# Fitting a minibinder to an ASCH domain-containing protein

The starting design is a helical minibinder of 93 residues, set mainly against the loops of its target, an ASCH domain-containing protein from Streptomycetaceae. Nothing here is measured in a lab: both the structures and the effect of each edit are computed predictions.

Target sequence: MKALTVRQPWAGAIAHQTKCVENRSWKLPTKHEGARILIHAGAQPDRHAQVYGDHLDVYSAVVAVATIAGCHFDNGNQVCCSYWAQPNLYHWELADVVTLPEPVPAKGALGFWTPAEDLLAAVEQQLQAVTR

Starting design: DALAKAIMEKYGDNPLFKAAHRIRRFFKKRGESQAAAVLVRIMRFSAEGDFKQAYKLFKLFYKDVVKPNRDKLTEEVRENIAELEKLLEKAAQ

Computed backbone of the complex, before any changes:
Amino acid sequence: MKALTVRQPWAGAIAHQTKCVENRSWKLPTKHEGARILIHAGAQPDRHAQVYGDHLDVYSAVVAVATIAGCHFDNGNQVCCSYWAQPNLYHWELADVVTLPEPVPAKGALGFWTPAEDLLAAVEQQLQAVTR
Amino acid sequence: DALAKAIMEKYGDNPLFKAAHRIRRFFKKRGESQAAAVLVRIMRFSAEGDFKQAYKLFKLFYKDVVKPNRDKLTEEVRENIAELEKLLEKAAQ
């Protein structure tokens, strides 16, 4: 299982505000299509972005688990998939988002990175609590 | 910002663009960059005459921003949102 680092407030919007896309300048690698991944809130925020809501001040922690269900390009000529979609970017489609009751601290890395075994175990424990 | 300014230089007397611009300024002043950017896109679709897309995007904005946060908006902003909805719905028909 891989992790993907996302800056706040976008990581919190995925976890708590039904944000169902990740806006990227490059196409999702096909090997990651359909993958279940950890959504990791990075150490640094997107400093020029704010969104209404709580839980947007969590840094350096896993906040959710999601499936990357697909990818499409938005050329900006029509309204695309959701409110969160930004034009002229690839939209990595997020499905089956499960928010962790408590964020699990972790350092991030660039791209899709491999979580340590103890991080995966801590996340799985949180997921068991949610499903009950 | 430059796009919003250019649109308002051309359409600033038009009630649709006045309402959208007031809403945009409210969100921009508060650092709500996603909402402000969406309002600029609504204005751009409207300036291009694509009122069906402008209204479609407005409905997404309403669902994701306005409904969940109605109590956090000023009365003035809520009035401008209601006016924008009315004008876009008419223009999109």

The binder's third and fourth helices surround target Tyr83 with Gln34, Val38, Leu60, Phe61, Asp64 and Val65. Binder Phe45, Gln53, Lys56 and Leu57 gather around target Val79. Target Tyr52 meets Phe27 of the binder's second helix and its loop residues Glu32, Asn69 and Lys72.

Each mutant adds one edit to the template, meaning the best design so far, and is compared with it. An edit is carried forward only when it improves the prediction.

## The fourth helix and the loop after it

Problem: Is the mutant with phenylalanine in place of Lys56 likely to gain or lose affinity?

Solution: It is predicted to lose affinity. Both side chains reach from the fourth helix to target Val79, and in the mutant binder Arg44 gains a hydrogen bond to the backbone of target Gly76. These contacts do not explain the loss.

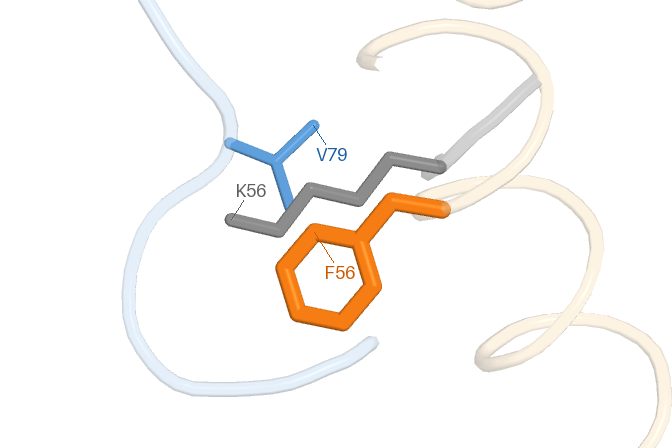
Phenylalanine (orange) in place of binder Lys56 (gray), with target Val79 (blue). Each close-up shows one of several predicted models, with close polar atoms joined by dashes; some don't hold up in repeat predictions, and the text doesn't count them.

Problem: Is there any binding penalty for phenylalanine in place of Leu73?

Solution: None; the prediction is a gain, and this mutant becomes the template. The loop leucine only grazes target Tyr52, and phenylalanine makes no lasting target contact. Binder Arg44 again bonds to target Gly76, but it also does so in the poorer Phe56 mutant, so the cause remains unclear.

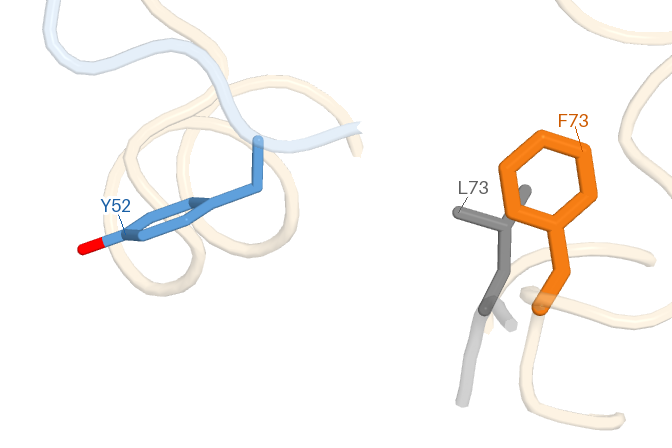
Phenylalanine in place of binder Leu73, with target Tyr52.

Problem: Is valine in place of Leu60 likely to hurt the interaction?

Solution: Yes, it is predicted to hurt badly. Leucine rests against target Ser82 and Tyr83 from the fourth helix, whereas the mutant cannot be placed reliably on the target. Valine is shorter and less suited to helices, and either property could matter.

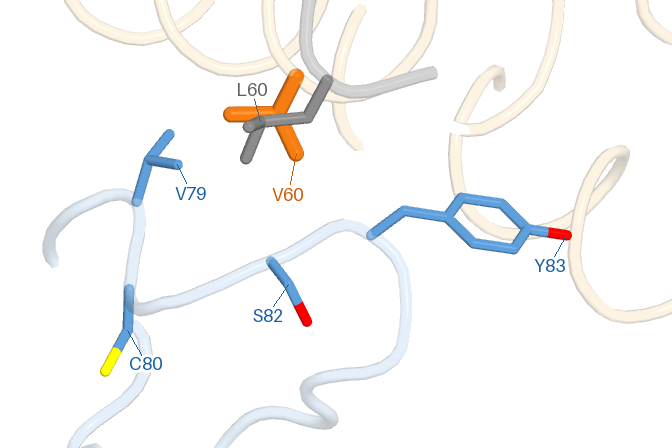
Valine in place of binder Leu60, with target Val79, Cys80, Ser82 and Tyr83.

Problem: Does aspartate in place of Lys72 make a better binder than the template?

Solution: No, it is modelled as a poorer one. The loop lysine brushes target Gly53 in this template, while aspartate keeps no consistent contact, although binder Arg30 now meets target Tyr52. Lysine's reach or positive charge may be useful here.

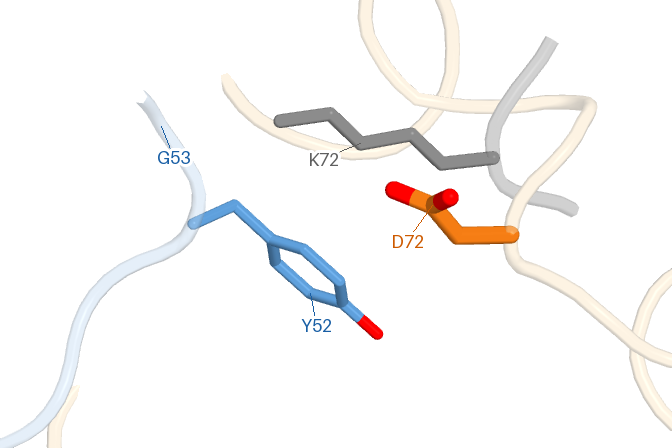
Aspartate in place of binder Lys72, with target Tyr52 and Gly53.

## The target loop from Gln78 to Trp84

Problem: With tryptophan in place of Asp64, would the binder hold the target more firmly?

Solution: No, the predicted hold is less firm. Tryptophan keeps this fourth-helix position against target Tyr83 and adds target Thr18, and binder Ser33 gains a hydrogen bond to the backbone of target Gln50. However, binder Leu60 loses target Ser82, and binder Phe61 loses target Tyr83. The large ring seems to disturb its neighbours' fit.

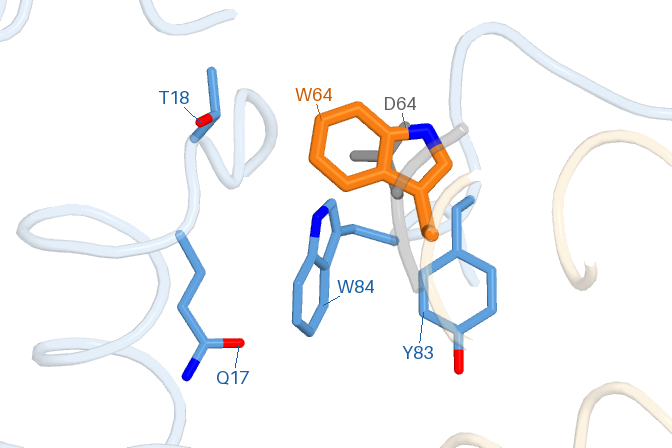
Tryptophan in place of binder Asp64, with target Gln17, Thr18, Tyr83 and Trp84.

Problem: Should methionine in place of Ala35 raise or lower affinity?

Solution: It is expected to lower affinity sharply. Ala35, in the third helix, hydrogen-bonds through its backbone to target Tyr83, and the mutant yields no trustworthy bound arrangement. With the backbone so close to the target, there is probably little room for a long side chain.

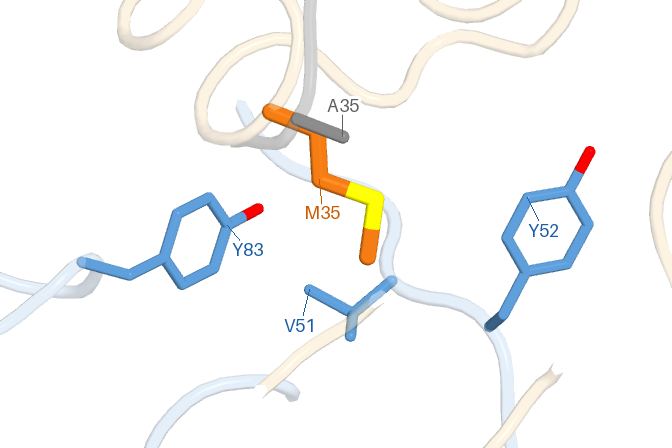
Methionine in place of binder Ala35, with target Val51, Tyr52 and Tyr83.

Problem: Does serine in place of Gln53 carry a binding penalty?

Solution: Yes, a penalty is predicted. From the fourth helix, glutamine lies along target Gln78 and Val79 and hydrogen-bonds to the latter's backbone. Serine only skims that valine; although also polar, it appears too short to bridge the gap.

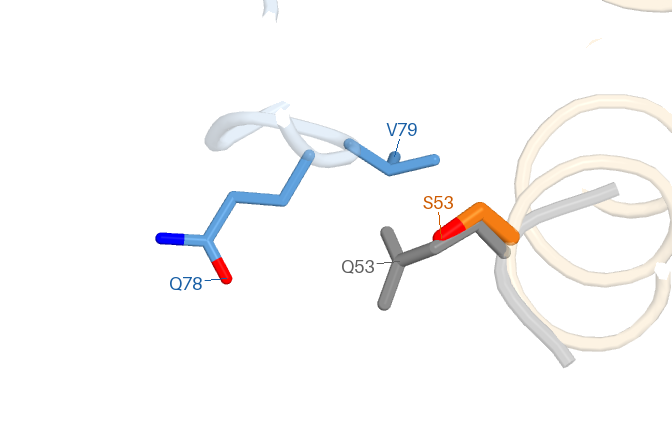
Serine in place of binder Gln53, with target Gln78 and Val79.

Problem: Would histidine in place of Gln34 harm the interaction?

Solution: No, it is predicted to help, and the edit joins the template. Both residues nestle from the third helix against target Trp10, Tyr83 and Trp84 and hydrogen-bond to the tyrosine's backbone. The unchanged contacts do not explain the gain, though a flat, less flexible ring may suit these aromatic neighbours.

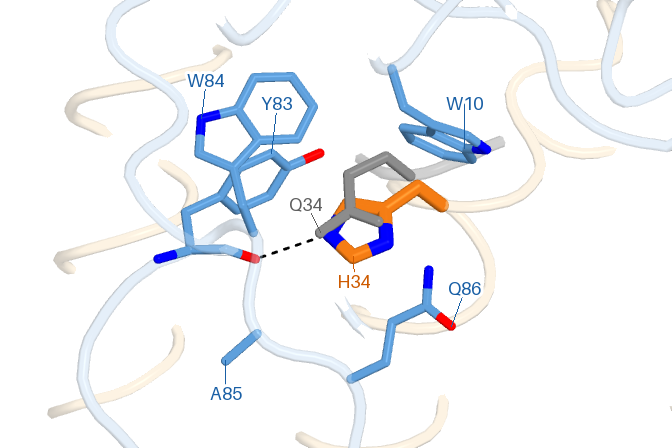
Histidine in place of binder Gln34, with target Trp10, Tyr83, Trp84, Ala85 and Gln86.

Problem: Is the mutant with leucine in place of His34 a better binder than the template?

Solution: No, it is predicted to be poorer. Leucine still touches target Trp10, Tyr83 and Trp84, but the hydrogen bond to the target backbone disappears. This suggests that hydrophobic contact supplies only part of what the site favors.

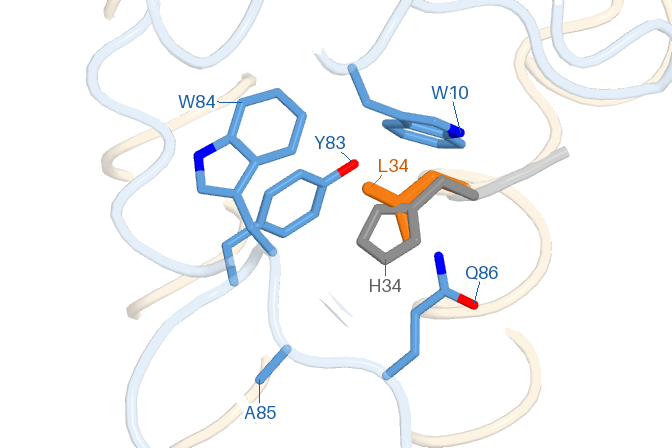
Leucine in place of binder His34, with target Trp10, Tyr83, Trp84, Ala85 and Gln86.

## Around target Tyr52

Problem: Would valine in place of Phe27 give the binder a firmer grip?

Solution: No, the modelled grip is looser. The second-helix phenylalanine leans on target Tyr52, which valine scarcely reaches. Binder Val65 picks up contact with that tyrosine, apparently without making up for the missing ring.

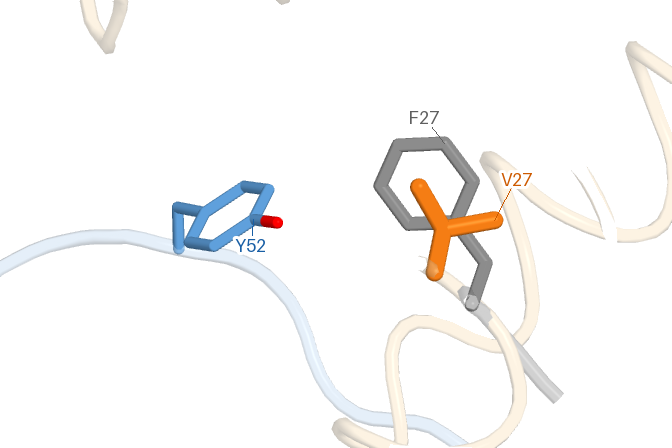
Valine in place of binder Phe27, with target Tyr52.

Problem: Is affinity likely to rise or fall with isoleucine in place of Lys72?

Solution: It is predicted to fall. In this template the loop lysine lies against target Tyr52. Isoleucine does too, but binder Ser33 loses its hydrogen bond to the backbone of target His48. A stiffer, branched side chain may shift how the binder sits.

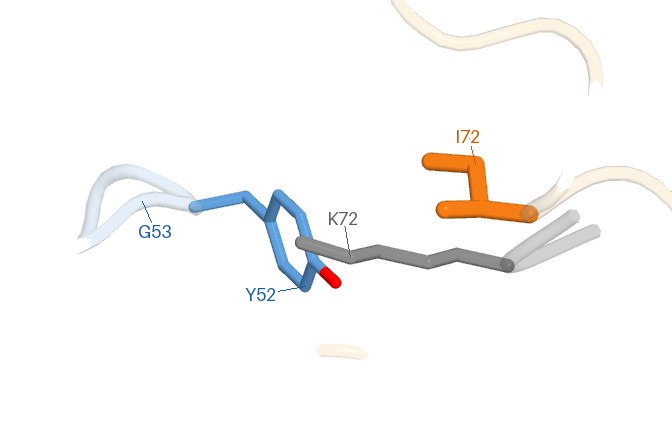
Isoleucine in place of binder Lys72, with target Tyr52 and Gly53.

## The face formed by the third and fourth helices

Problem: Is there a binding cost to glycine in place of Leu60?

Solution: Yes, the computed cost is large. Leucine's contact with target Ser82 and Tyr83 dwindles to a faint touch on the tyrosine, and binder Glu32 loses its hydrogen bond to the backbone of target Tyr52. As with valine, lost reach and a less stable helix are both plausible causes.

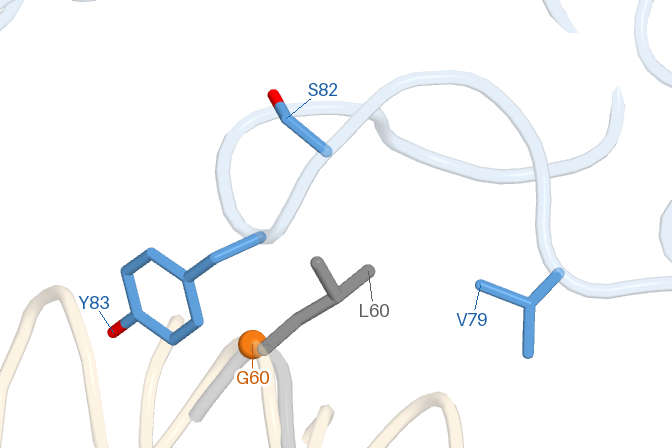
Glycine in place of binder Leu60, with target Val79, Ser82 and Tyr83.

Problem: Is threonine in place of Arg41 likely to hurt the interaction?

Solution: Yes, it is expected to. Arginine stretches from the third helix to target Pro87, while threonine finds no stable partner. Proline is uncharged, so arginine's length may be what counts.

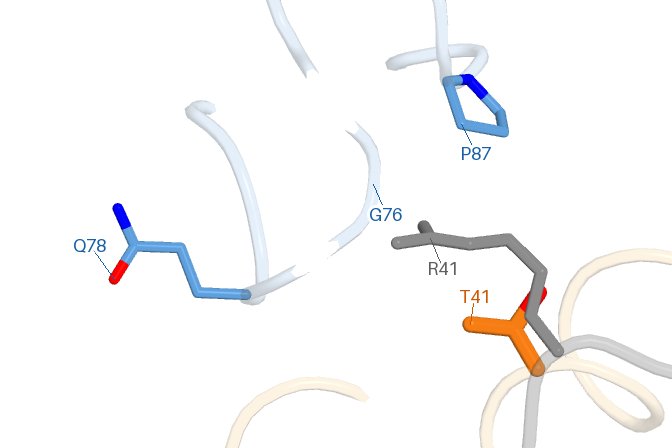
Threonine in place of binder Arg41, with target Gly76, Gln78 and Pro87.

Problem: Does aspartate in place of His34 give a better binder than the template?

Solution: No, it is predicted to give a far poorer one. Histidine fits against target Trp10, Tyr83 and Trp84 and bonds to the backbone there, whereas the mutant has no dependable position on the target. Aspartate's charge is probably costly to bury among aromatic rings, and its ionized side chain cannot donate a hydrogen bond.

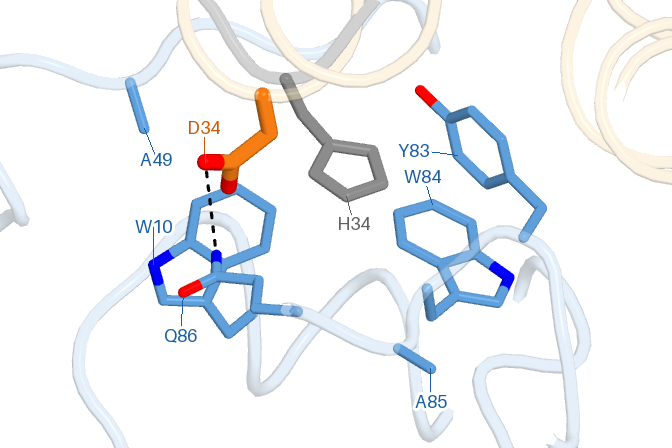
Aspartate in place of binder His34, with target residues including Trp10, Tyr83 and Trp84.

Problem: With tyrosine in place of Leu57, would the binder hold on more tightly?

Solution: No, the predicted hold is much weaker. Either residue meets target Val79 from the fourth helix, but in the mutant binder Phe45 loses that valine. Binder Arg41 gains a hydrogen bond to the backbone of target Ala85, yet crowding by the larger, more polar tyrosine may outweigh it.

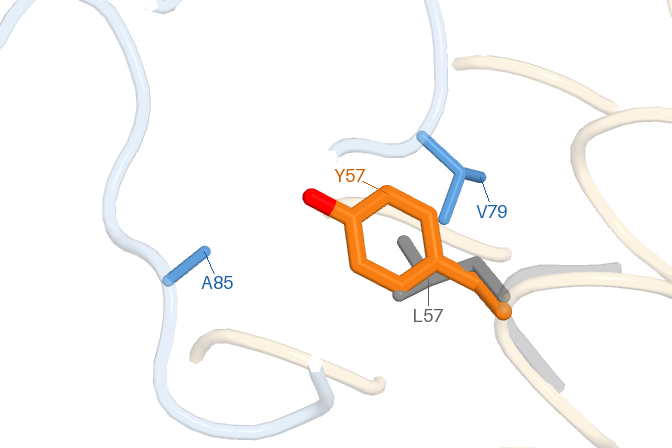
Tyrosine in place of binder Leu57, with target Val79 and Ala85.

Problem: Does the mutant with threonine in place of Phe45 stand to gain or lose affinity?

Solution: It is predicted to lose a great deal. The third-helix phenylalanine spreads across target Asn77, Gln78 and Val79, and threonine sustains none of these contacts. A broad hydrophobic side chain seems necessary to cover this stretch.

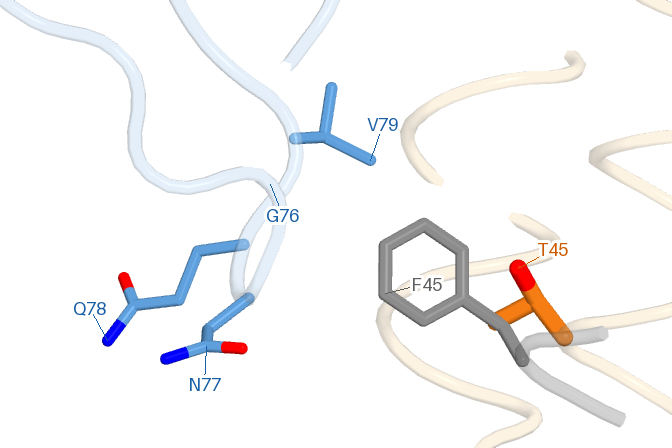
Threonine in place of binder Phe45, with target Gly76, Asn77, Gln78 and Val79.

## The binder loops facing target Gln50 to Tyr52

Problem: Is there any binding penalty for glutamine in place of Glu32?

Solution: None; a large gain is predicted, and the edit enters the template. The loop glutamate contacts target Val51 and Tyr52 and hydrogen-bonds to the tyrosine's backbone. Glutamine instead lies against target Gln50 and Tyr52, without that bond. As the side chains are similar in size, the benefit may come from removing a charge beside uncharged target residues.

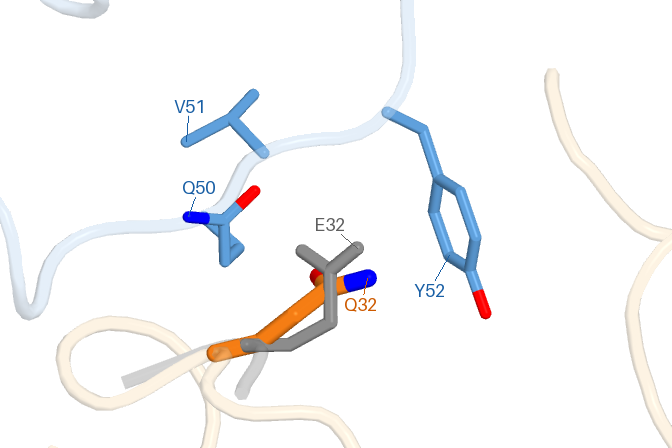
Glutamine in place of binder Glu32, with target Gln50, Val51 and Tyr52.

Problem: Would tryptophan in place of Lys72 harm the interaction?

Solution: Yes, the predicted harm is severe. Tryptophan keeps lysine's contact with target Tyr52, but binder Phe73, which touches that tyrosine in this template, loses it. Binder Gln32 leaves target Gln50 and resumes glutamate's old contacts with target Val51 and the Tyr52 backbone. The bulky ring seems to rearrange both binder loops against the target.

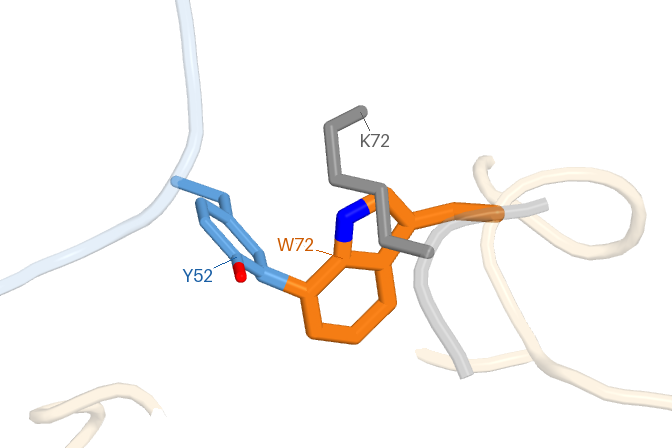
Tryptophan in place of binder Lys72, with target Tyr52.

## The interface as a whole

The best design carries glutamine in place of Glu32, histidine in place of Gln34 and phenylalanine in place of Leu73. It is predicted to bind far better than the starting design, and its interface is modelled with confidence.

Final design: DALAKAIMEKYGDNPLFKAAHRIRRFFKKRGQSHAAAVLVRIMRFSAEGDFKQAYKLFKLFYKDVVKPNRDKFTEEVRENIAELEKLLEKAAQ

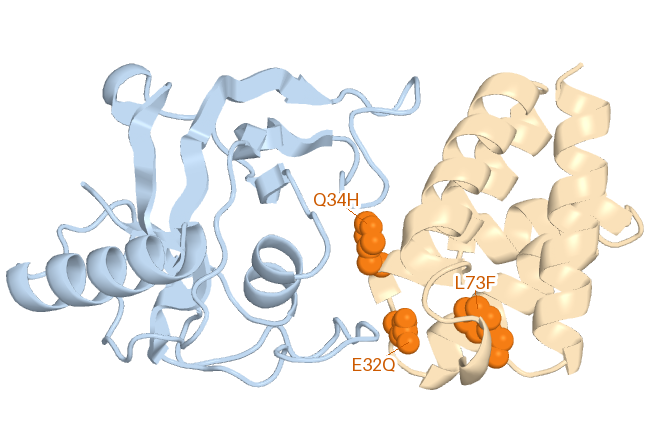
The final complex, with the target pale blue, the binder pale orange, and binder Gln32, His34 and Phe73 side chains as orange spheres.

At target Trp10, Tyr83 and Trp84, the predictions favor a binder residue 34 that offers both close contact and a hydrogen bond. Histidine does better than glutamine or leucine, and far better than aspartate. Around the same tyrosine they favor leucine over valine or glycine at binder position 60, small alanine over methionine at 35, and aspartate over bulky tryptophan at 64.

Around target Val79, they favor the broad ring of binder Phe45 beside the moderately sized Leu57, with Gln53 long enough to bond to the target backbone and lysine retained at 56. The long binder Arg41 extends this face to target Pro87.

Beside target Gln50 and Tyr52, they favor a neutral amide at binder position 32, aromatic rings at 27 and 73, and flexible lysine at 72. Across the interface, the predictions argue against shortening side chains that already reach the target, placing negative charge at binder positions 32, 34 or 72, and adding bulk that costs neighbouring residues their contacts.